Q: The target is the F-box kelch-repeat protein At3g27150 from Paramuricea clavata, possibly just one domain of it, and the binder is a 66-residue minibinder.

Target: MATVKWAENVVIIGGVDKDGKLLNNVIIYNIKTGNSHMLPPMLHKRKGCMAVVIENTIVVLGGADERGKSLKSVEGFNFERFSWQELPDMKEKRCLATAVVI

Starting design: SEEEEEELLVNRLINFLEKSDAFEITITLPFADGDEEKMRKFVKKLKKIAKKRLPDKKIEVYLTAN

Predicted structure:
Amino acid sequence: MATVKWAENVVIIGGVDKDGKLLNNVIIYNIKTGNSHMLPPMLHKRKGCMAVVIENTIVVLGGADERGKSLKSVEGFNFERFSWQELPDMKEKRCLATAVVI
Amino acid sequence: SEEEEEELLVNRLINFLEKSDAFEITITLPFADGDEEKMRKFVKKLKKIAKKRLPDKKIEVYLTAN
């Protein structure tokens, strides 16, 4: 099982580039070393989404597509498969309960 | 000092974000038990410096319990 040491790492999700193009890039950035690693891209390009880490899984939810329409899908990154997977709506509610907005 | 180290780490992340092509960015910082206050201070500093150095980027920051 691949494990990320989350106390040192942050998840960076690029929503829109300088040209206005929607992105699906996800980067793991290590605060201590400054090293970064790009993960496989998300299934859906999103802007304004939220991510949480639950049980060593990155869960991305919400946001909007290029037309500004709210995305209802939830996707999770599985480190064992090293890939993204659509997740059910029930996990979305649990993800929201663990997030703290600053 | 601990604050000087924190600021160094924040500025390093800001430099990384500055070089990025992304203009609207979501950052999620998971934290372990016992680290929440430390991470809150980091995020507070990050937002302050990002507002000054990266005013054209829209950066959303979330702190999540892990």
């Amino acid at each position: 099982m691949a494990t990320v040491k989350w106390a040192e790492n942050v998840v960076i999700i690029g929503g829109v580039d300088k040209d206005g193009k929607l992105l699906n890039n996800v980067i793991i950035y290590n605060i201590k070393t400054g090293n970064s690693h790009m993960l496989p891209p998300m299934l859906h390009k999103r802007k304004g989404c939220m991510a949480v880490v639950i049980e060593n899984t990155i869960v991305v939810l919400g946001g909007a597509d290029e037309r500004g329409k709210s995305l209802k899908s939830v996707e999770g990154f599985n480190f064992e498969r090293f890939s993204w997977q659509e997740l059910p709506d029930m996990k979305e509610k649990r993800c929201l309960a663990t997030a703290v907005v600053i | 000092s601990e604050e000087e180290e924190e600021e160094l780490l924040v500025n390093r992340l800001i430099n990384f974000l500055e070089k990025s092509d992304a203009f609207e960015i979501t950052i999620t910082l998971p934290f372990a038990d016992g680290d929440e206050e430390k991470m809150r201070k980091f995020v507070k500093k990050l937002k302050k410096i990002a507002k000054k150095r990266l005013p054209d980027k829209k950066i959303e920051v979330y702190l999540t319990a892990n």

How does the binder sit?

A: All structures and outcomes here come from prediction, not from measured binding. The binder's first strand makes backbone hydrogen bonds along the target strand from Val11 to Val16, and its second pairs with target Val100. Its first helix lays Phe16 against target Ile12, Ile27, Tyr29 and Ser36, while its second reaches target Ile31 and Ile102.

Q: What do the binder edits Arg12Lys and Glu24Arg do?

A: This candidate ranks lower, so the starting design stays. In the first helix, Lys12 loses arginine's hydrogen bond to the backbone of target Lys32, while its own backbone bonds to target Tyr29. On the first strand, Arg24 keeps glutamate's contacts with target Gly15 and Val16. The lost bond may matter, but neither edit is isolated.

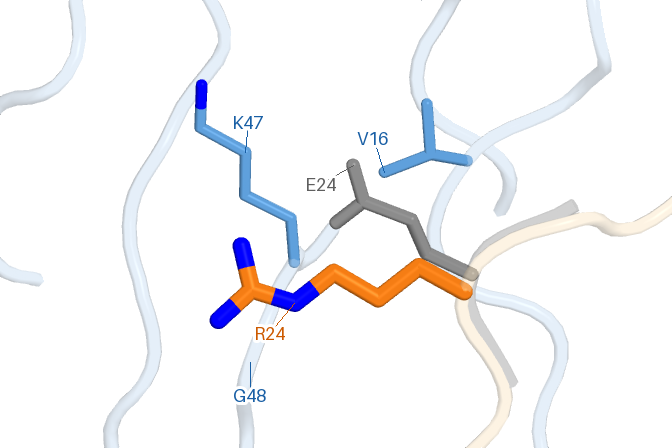
Glu24Arg near target Val16, Lys47 and Gly48, with the old side chain gray, the new one orange and target residues blue. In every panel, a dashed line is a polar contact in that particular model; only those that persist from model to model count as bonds in the text.

Q: And Phe23Met, on the first strand?

A: It is expected to help and is carried forward. Like phenylalanine, methionine bonds to the backbone of target Val16 and rests against target Asp17 and Lys18. Binder Asp21 now also leans on that lysine, so a flexible side chain may let the neighboring loop settle.

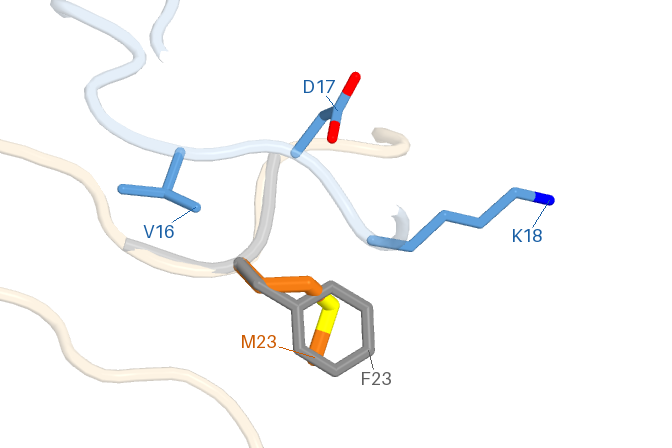
Phe23Met beside target Val16, Asp17 and Lys18.

Q: What about Thr28Phe with Ala65Val, one on each strand?

A: The pair is computed to be unfavorable and is dropped. Phe28 adds contact with target Ile13 and Met50 but loses threonine's hydrogen bond to the backbone of target Ala51. Val65, like alanine, only grazes the target. Binder Leu17, Thr26 and Thr64 lose contacts, perhaps because the ring crowds the interface.

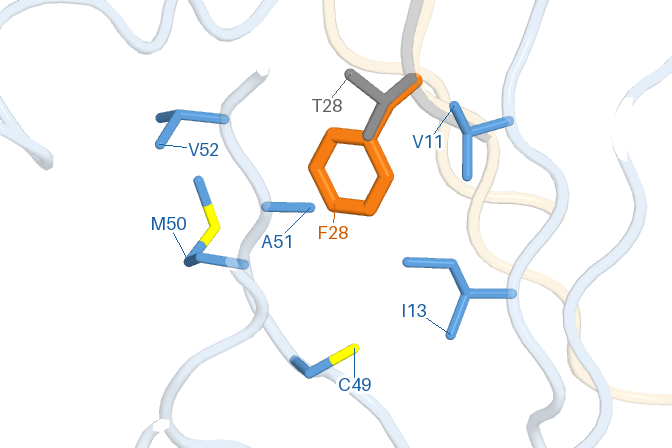
Thr28Phe among target Val11, Ile13 and Cys49 through Val52.

Q: Lys47Gly, in the second helix?

A: It is predicted to be tolerated, without displacing the best design so far. Lysine's hydrogen bond and close contact with target Ile102 disappear, but binder Leu46 and Ile59 engage that residue instead, which may compensate.

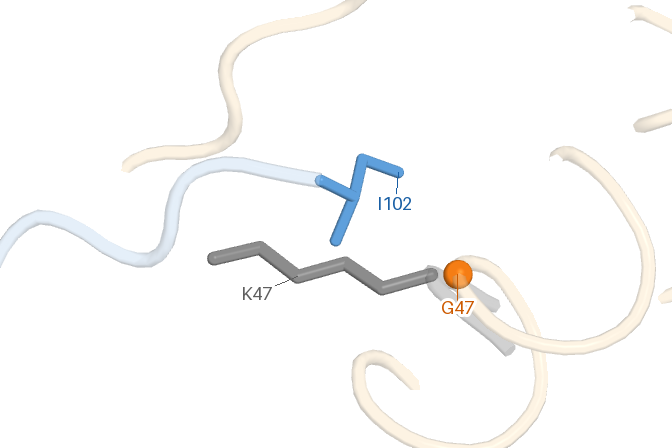
Lys47Gly next to target Ile102.

Q: How do Ala22Met and Thr28Val fare?

A: They rank higher and join the best design so far. In the loop, where alanine hardly reached the target, Met22 lies against target Ile12, Gly14 and Ile27. Val28 gives up the hydrogen bond to target Ala51 but still touches it and adds target Val52. Both put nonpolar side chains on nonpolar surface, and either could explain the gain.

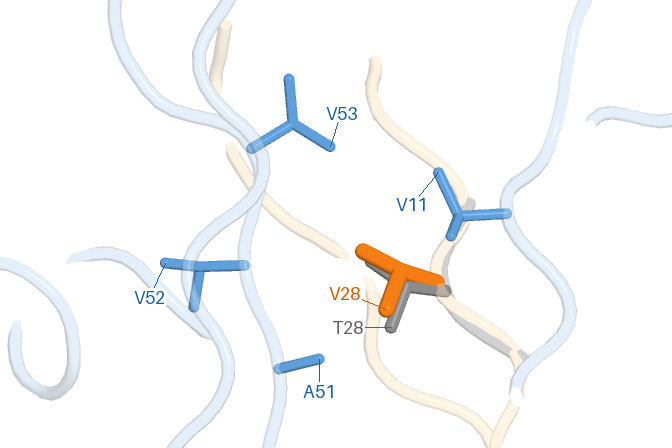
Thr28Val by target Val11, Ala51, Val52 and Val53.

Q: What does Ile25Trp do on the first strand?

A: It is expected to hurt and is not kept. Tryptophan presses on target Ile12, which isoleucine only brushed. Despite new contacts elsewhere, binder Arg12, Leu13 and Phe16 each lose one, suggesting that the large ring nudges the first helix.

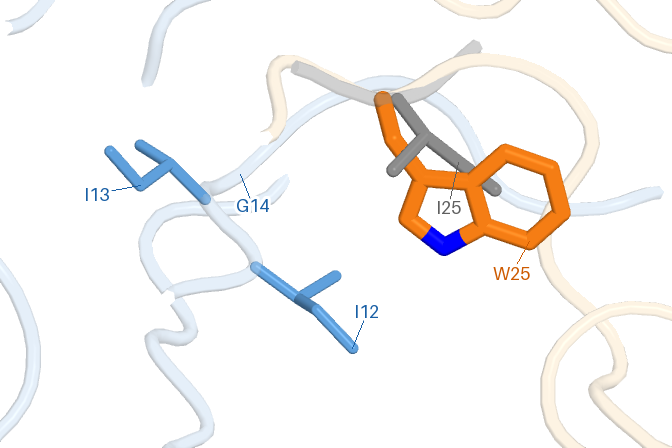
Ile25Trp alongside target Ile12, Ile13 and Gly14.

Q: Take Leu13Tyr, Glu24Trp, Pro30Leu and Leu63Thr together.

A: The set is predicted to be damaging and is discarded. The pose shifts. Tyr13 reaches target Val10 but loses the bond to target Tyr29, and Trp24 trades its bond to target Gly15 for contact with target Lys47 and Gly48. Leu30 adds backbone bonds to target Glu8 and Asn9. Thr63 loses leucine's hold on target Val100 and Ile102, a plausible cost, though not an isolated one.

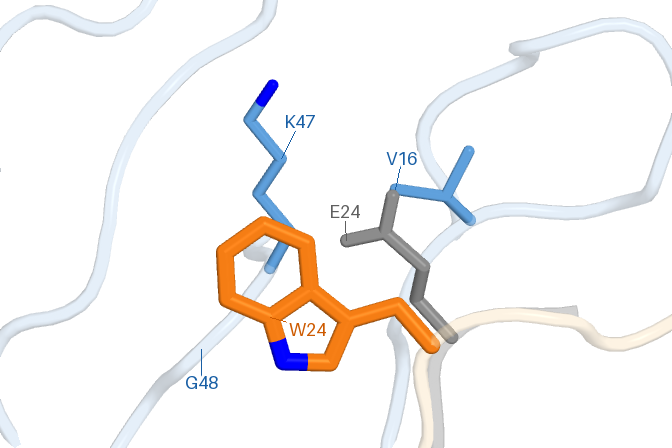
Glu24Trp with target Val16, Lys47 and Gly48.

Q: Ala65Leu, near the end of the second strand?

A: It is predicted to be harmless but no better, so Ala65 stays. Both side chains only skim target Val53 and Thr98.

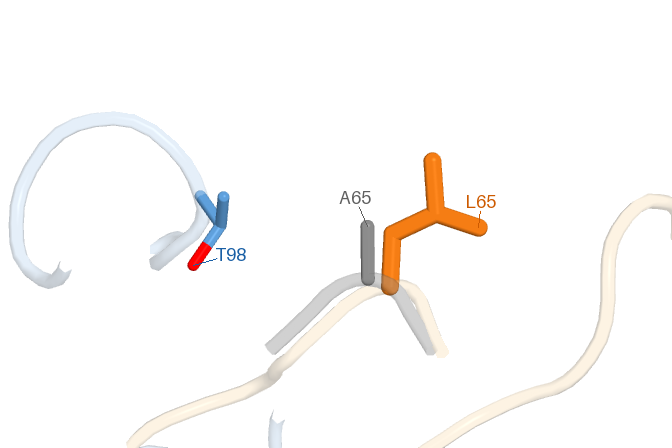
Ala65Leu near target Thr98.

Q: What about Asp21Asn, in the loop?

A: It ranks about the same and is not adopted. Asparagine keeps the backbone bond to target Lys18 but no longer rests against it. The negative charge seems dispensable.

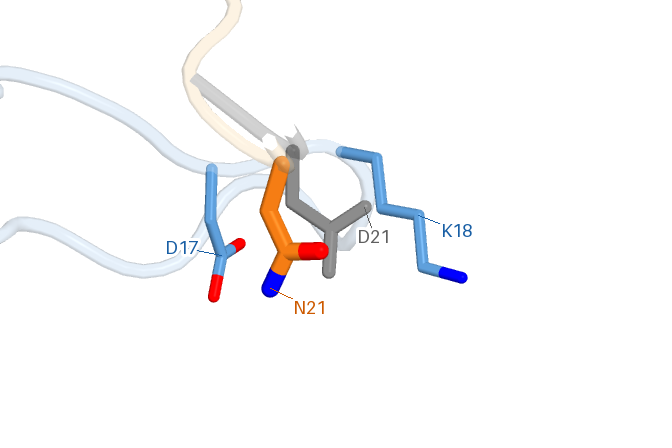
Asp21Asn beside target Asp17 and Lys18.

Q: And Leu9Lys, in the first helix?

A: The edit is computed to be neutral, and Leu9 remains. Lysine touches target Ile31 as leucine does, probably through its nonpolar stem.

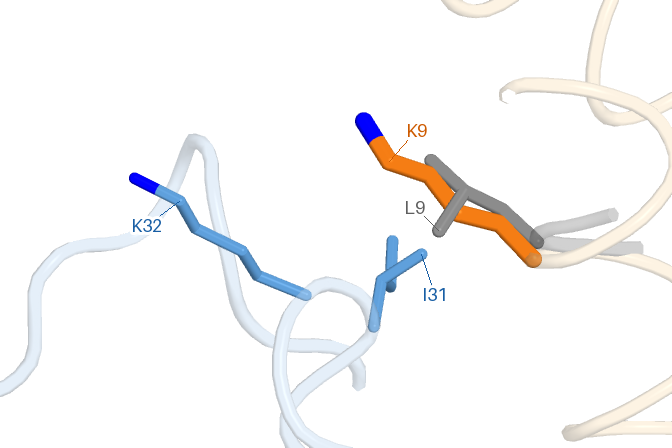
Leu9Lys by target Ile31 and Lys32.

Q: What happens with Leu13Pro, Val28Thr, Leu29Val and Glu36Gln?

A: This candidate ranks far lower and is set aside. No reliable binding arrangement emerges, so its contacts cannot be read. Previously, binder Leu13 met target Tyr29, Val28 met target Ala51 and Val52, Leu29 met target Val10, and Glu36 had no lasting contact. Proline tends to break helices, making it a suspect, but the cause is unresolved.

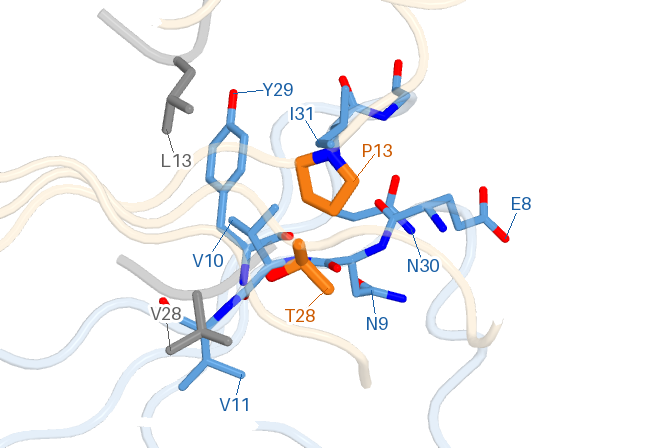
Val28Thr and Leu13Pro laid onto the earlier pose, near target Glu8 through Val11 and Tyr29 through Lys32.

Q: How about Glu24Tyr, Pro30Val, Tyr62Leu and Asn66Ile?

A: They are predicted to be tolerated, leaving the best design so far unchanged. Tyr24 adds target Lys47 and Gly48, Leu62 swaps target Val101 for Ala51, and Val30 and Ile66 keep their predecessors' contacts, including target Trp6. Losses at binder Thr26 and Val28 may offset the additions.

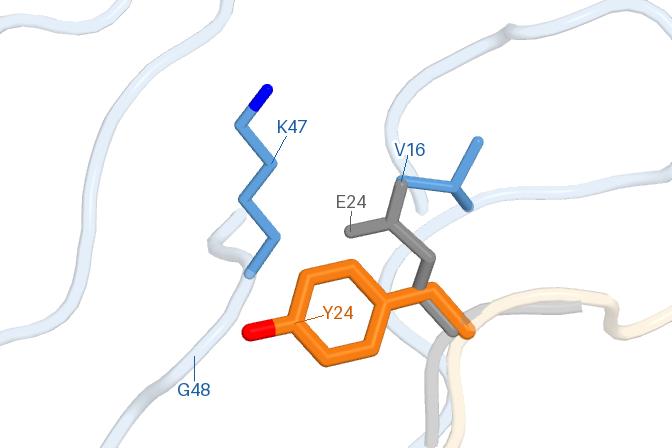
Glu24Tyr near target Val16, Lys47 and Gly48.

Q: What does Ile25Phe do?

A: It ranks about level, so Ile25 stays. The ring gains contact with target Ile12, while binder Phe16, Leu17 and Met22 each lose one. As with tryptophan, bulk here seems to come at the neighbors' expense, though this smaller ring breaks even.

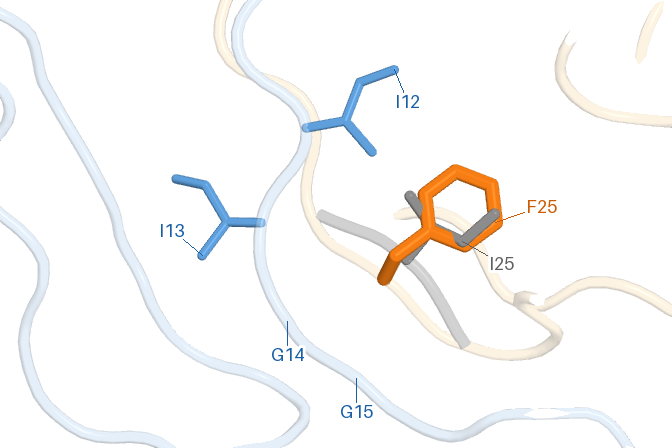
Ile25Phe along target Ile12 through Gly15.

Q: And Glu24Asp?

A: It is predicted to be harmless, with no gain to carry forward. The shorter acid still touches target Val16 and keeps the bonds to target Gly15 and Val16, which use only backbone atoms.

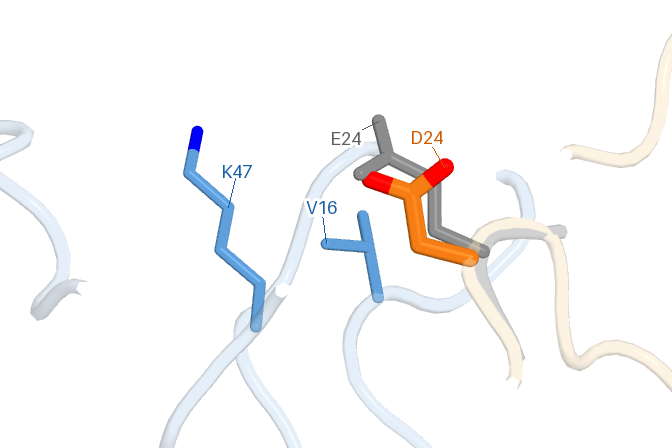
Glu24Asp with target Val16 and Lys47.

Q: What about Arg12His with Leu17Ser, both in the first helix?

A: The pair is predicted to be very harmful and is rejected. His12 gives up target Lys32 and Gly34 for target Tyr29 and Ile31. Small, polar Ser17 loses leucine's contact with target Ile12, as does binder Met22. Uncovering that nonpolar residue may be costly, but so may losing the arginine.

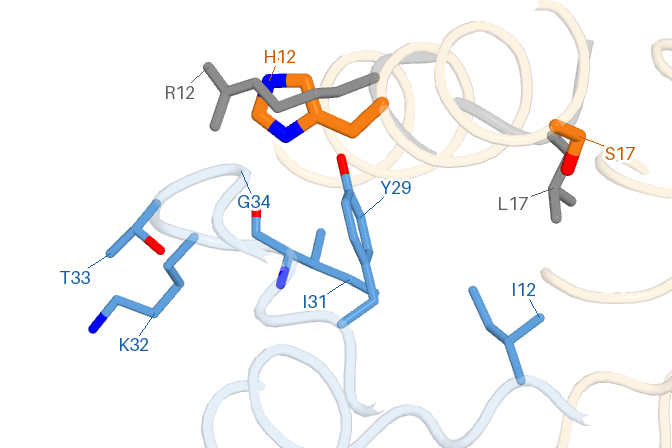
Arg12His and Leu17Ser with target Ile12, Tyr29 and Ile31 through Gly34.

Q: How do Leu29Ile, Glu60Arg, Tyr62Ile and Ala65Leu fare?

A: They are computed to be favorable, and all are kept. Where glutamate made no lasting contact, Arg60 reaches target Gly48 and bonds to the backbone of target Cys49. Ile29 still touches target Val10, and Ile62 keeps target Met50 but loses Val101. Leu65 and binder Val61 gain backbone bonds to target Thr98 and Ile102, respectively. Longer strand pairing may outweigh losses at binder Leu17, Thr26 and Val28. Ala65Leu was neutral alone, and no single edit can be credited.

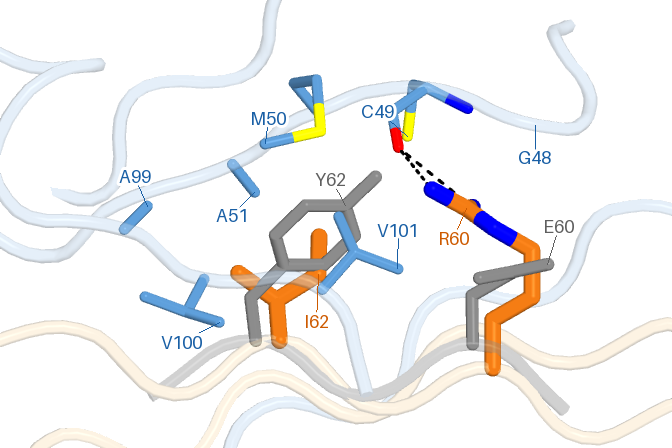
Tyr62Ile and Glu60Arg among target Gly48 through Ala51 and Ala99 through Val101.

Q: And Leu9Glu with Val61Ile?

A: This candidate ranks about the same and is not kept. Glu9 forms a salt bridge with target Lys32 but loses target Ile31, and binder Lys38 comes near that same lysine, so attraction and repulsion may cancel. Ile61 retains valine's backbone bond to target Ile102.

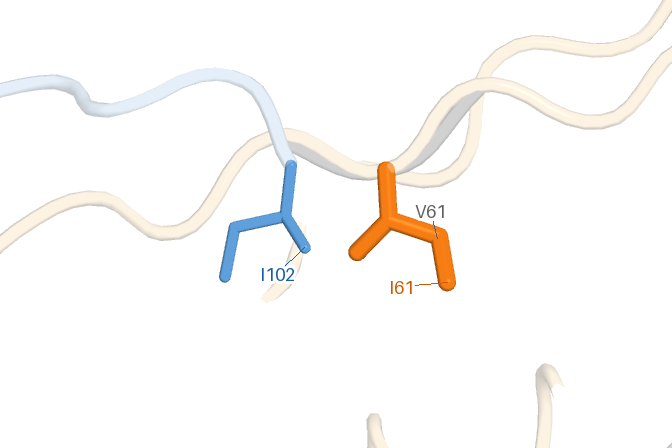
Val61Ile next to target Ile102.

Q: Which design is best overall?

A: The one carrying Ala22Met, Phe23Met, Thr28Val, Leu29Ile, Glu60Arg, Tyr62Ile and Ala65Leu. It ranks far higher than the start, and its interface is predicted with confidence.

Final design: SEEEEEELLVNRLINFLEKSDMMEITIVIPFADGDEEKMRKFVKKLKKIAKKRLPDKKIRVILTLN

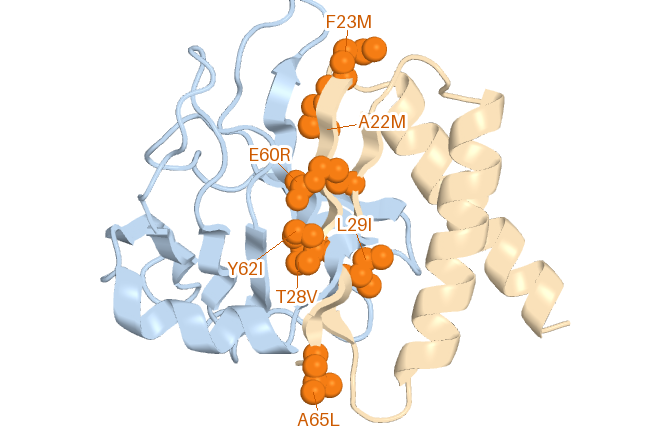
The final complex, with the target pale blue, the binder pale orange and side chains that differ from the start as orange spheres.

Q: What does this target want from a binder?

A: The predictions favor two binder strands paired by backbone bonds, one along target Val11 to Val16 and the other along target Thr98 to Ile102. They favor nonaromatic, nonpolar side chains there and in the adjoining loop: Met22, Met23, Val28, Ile29, Ile62 and Leu63, with Arg60 reaching the backbone of target Cys49. Of these, only Met23 shows a benefit in isolation. The best design's first helix keeps Leu13 and Phe16 against target Tyr29, and Arg12 bonded to target Lys32.

Binder positions 9, 21, 24, 47 and 65 tolerate some change. The predictions disfavor tryptophan at 25 and, less certainly because the edits come in groups, phenylalanine at 28, proline at 13, replacing Arg12, and small polar residues at 17 or 63.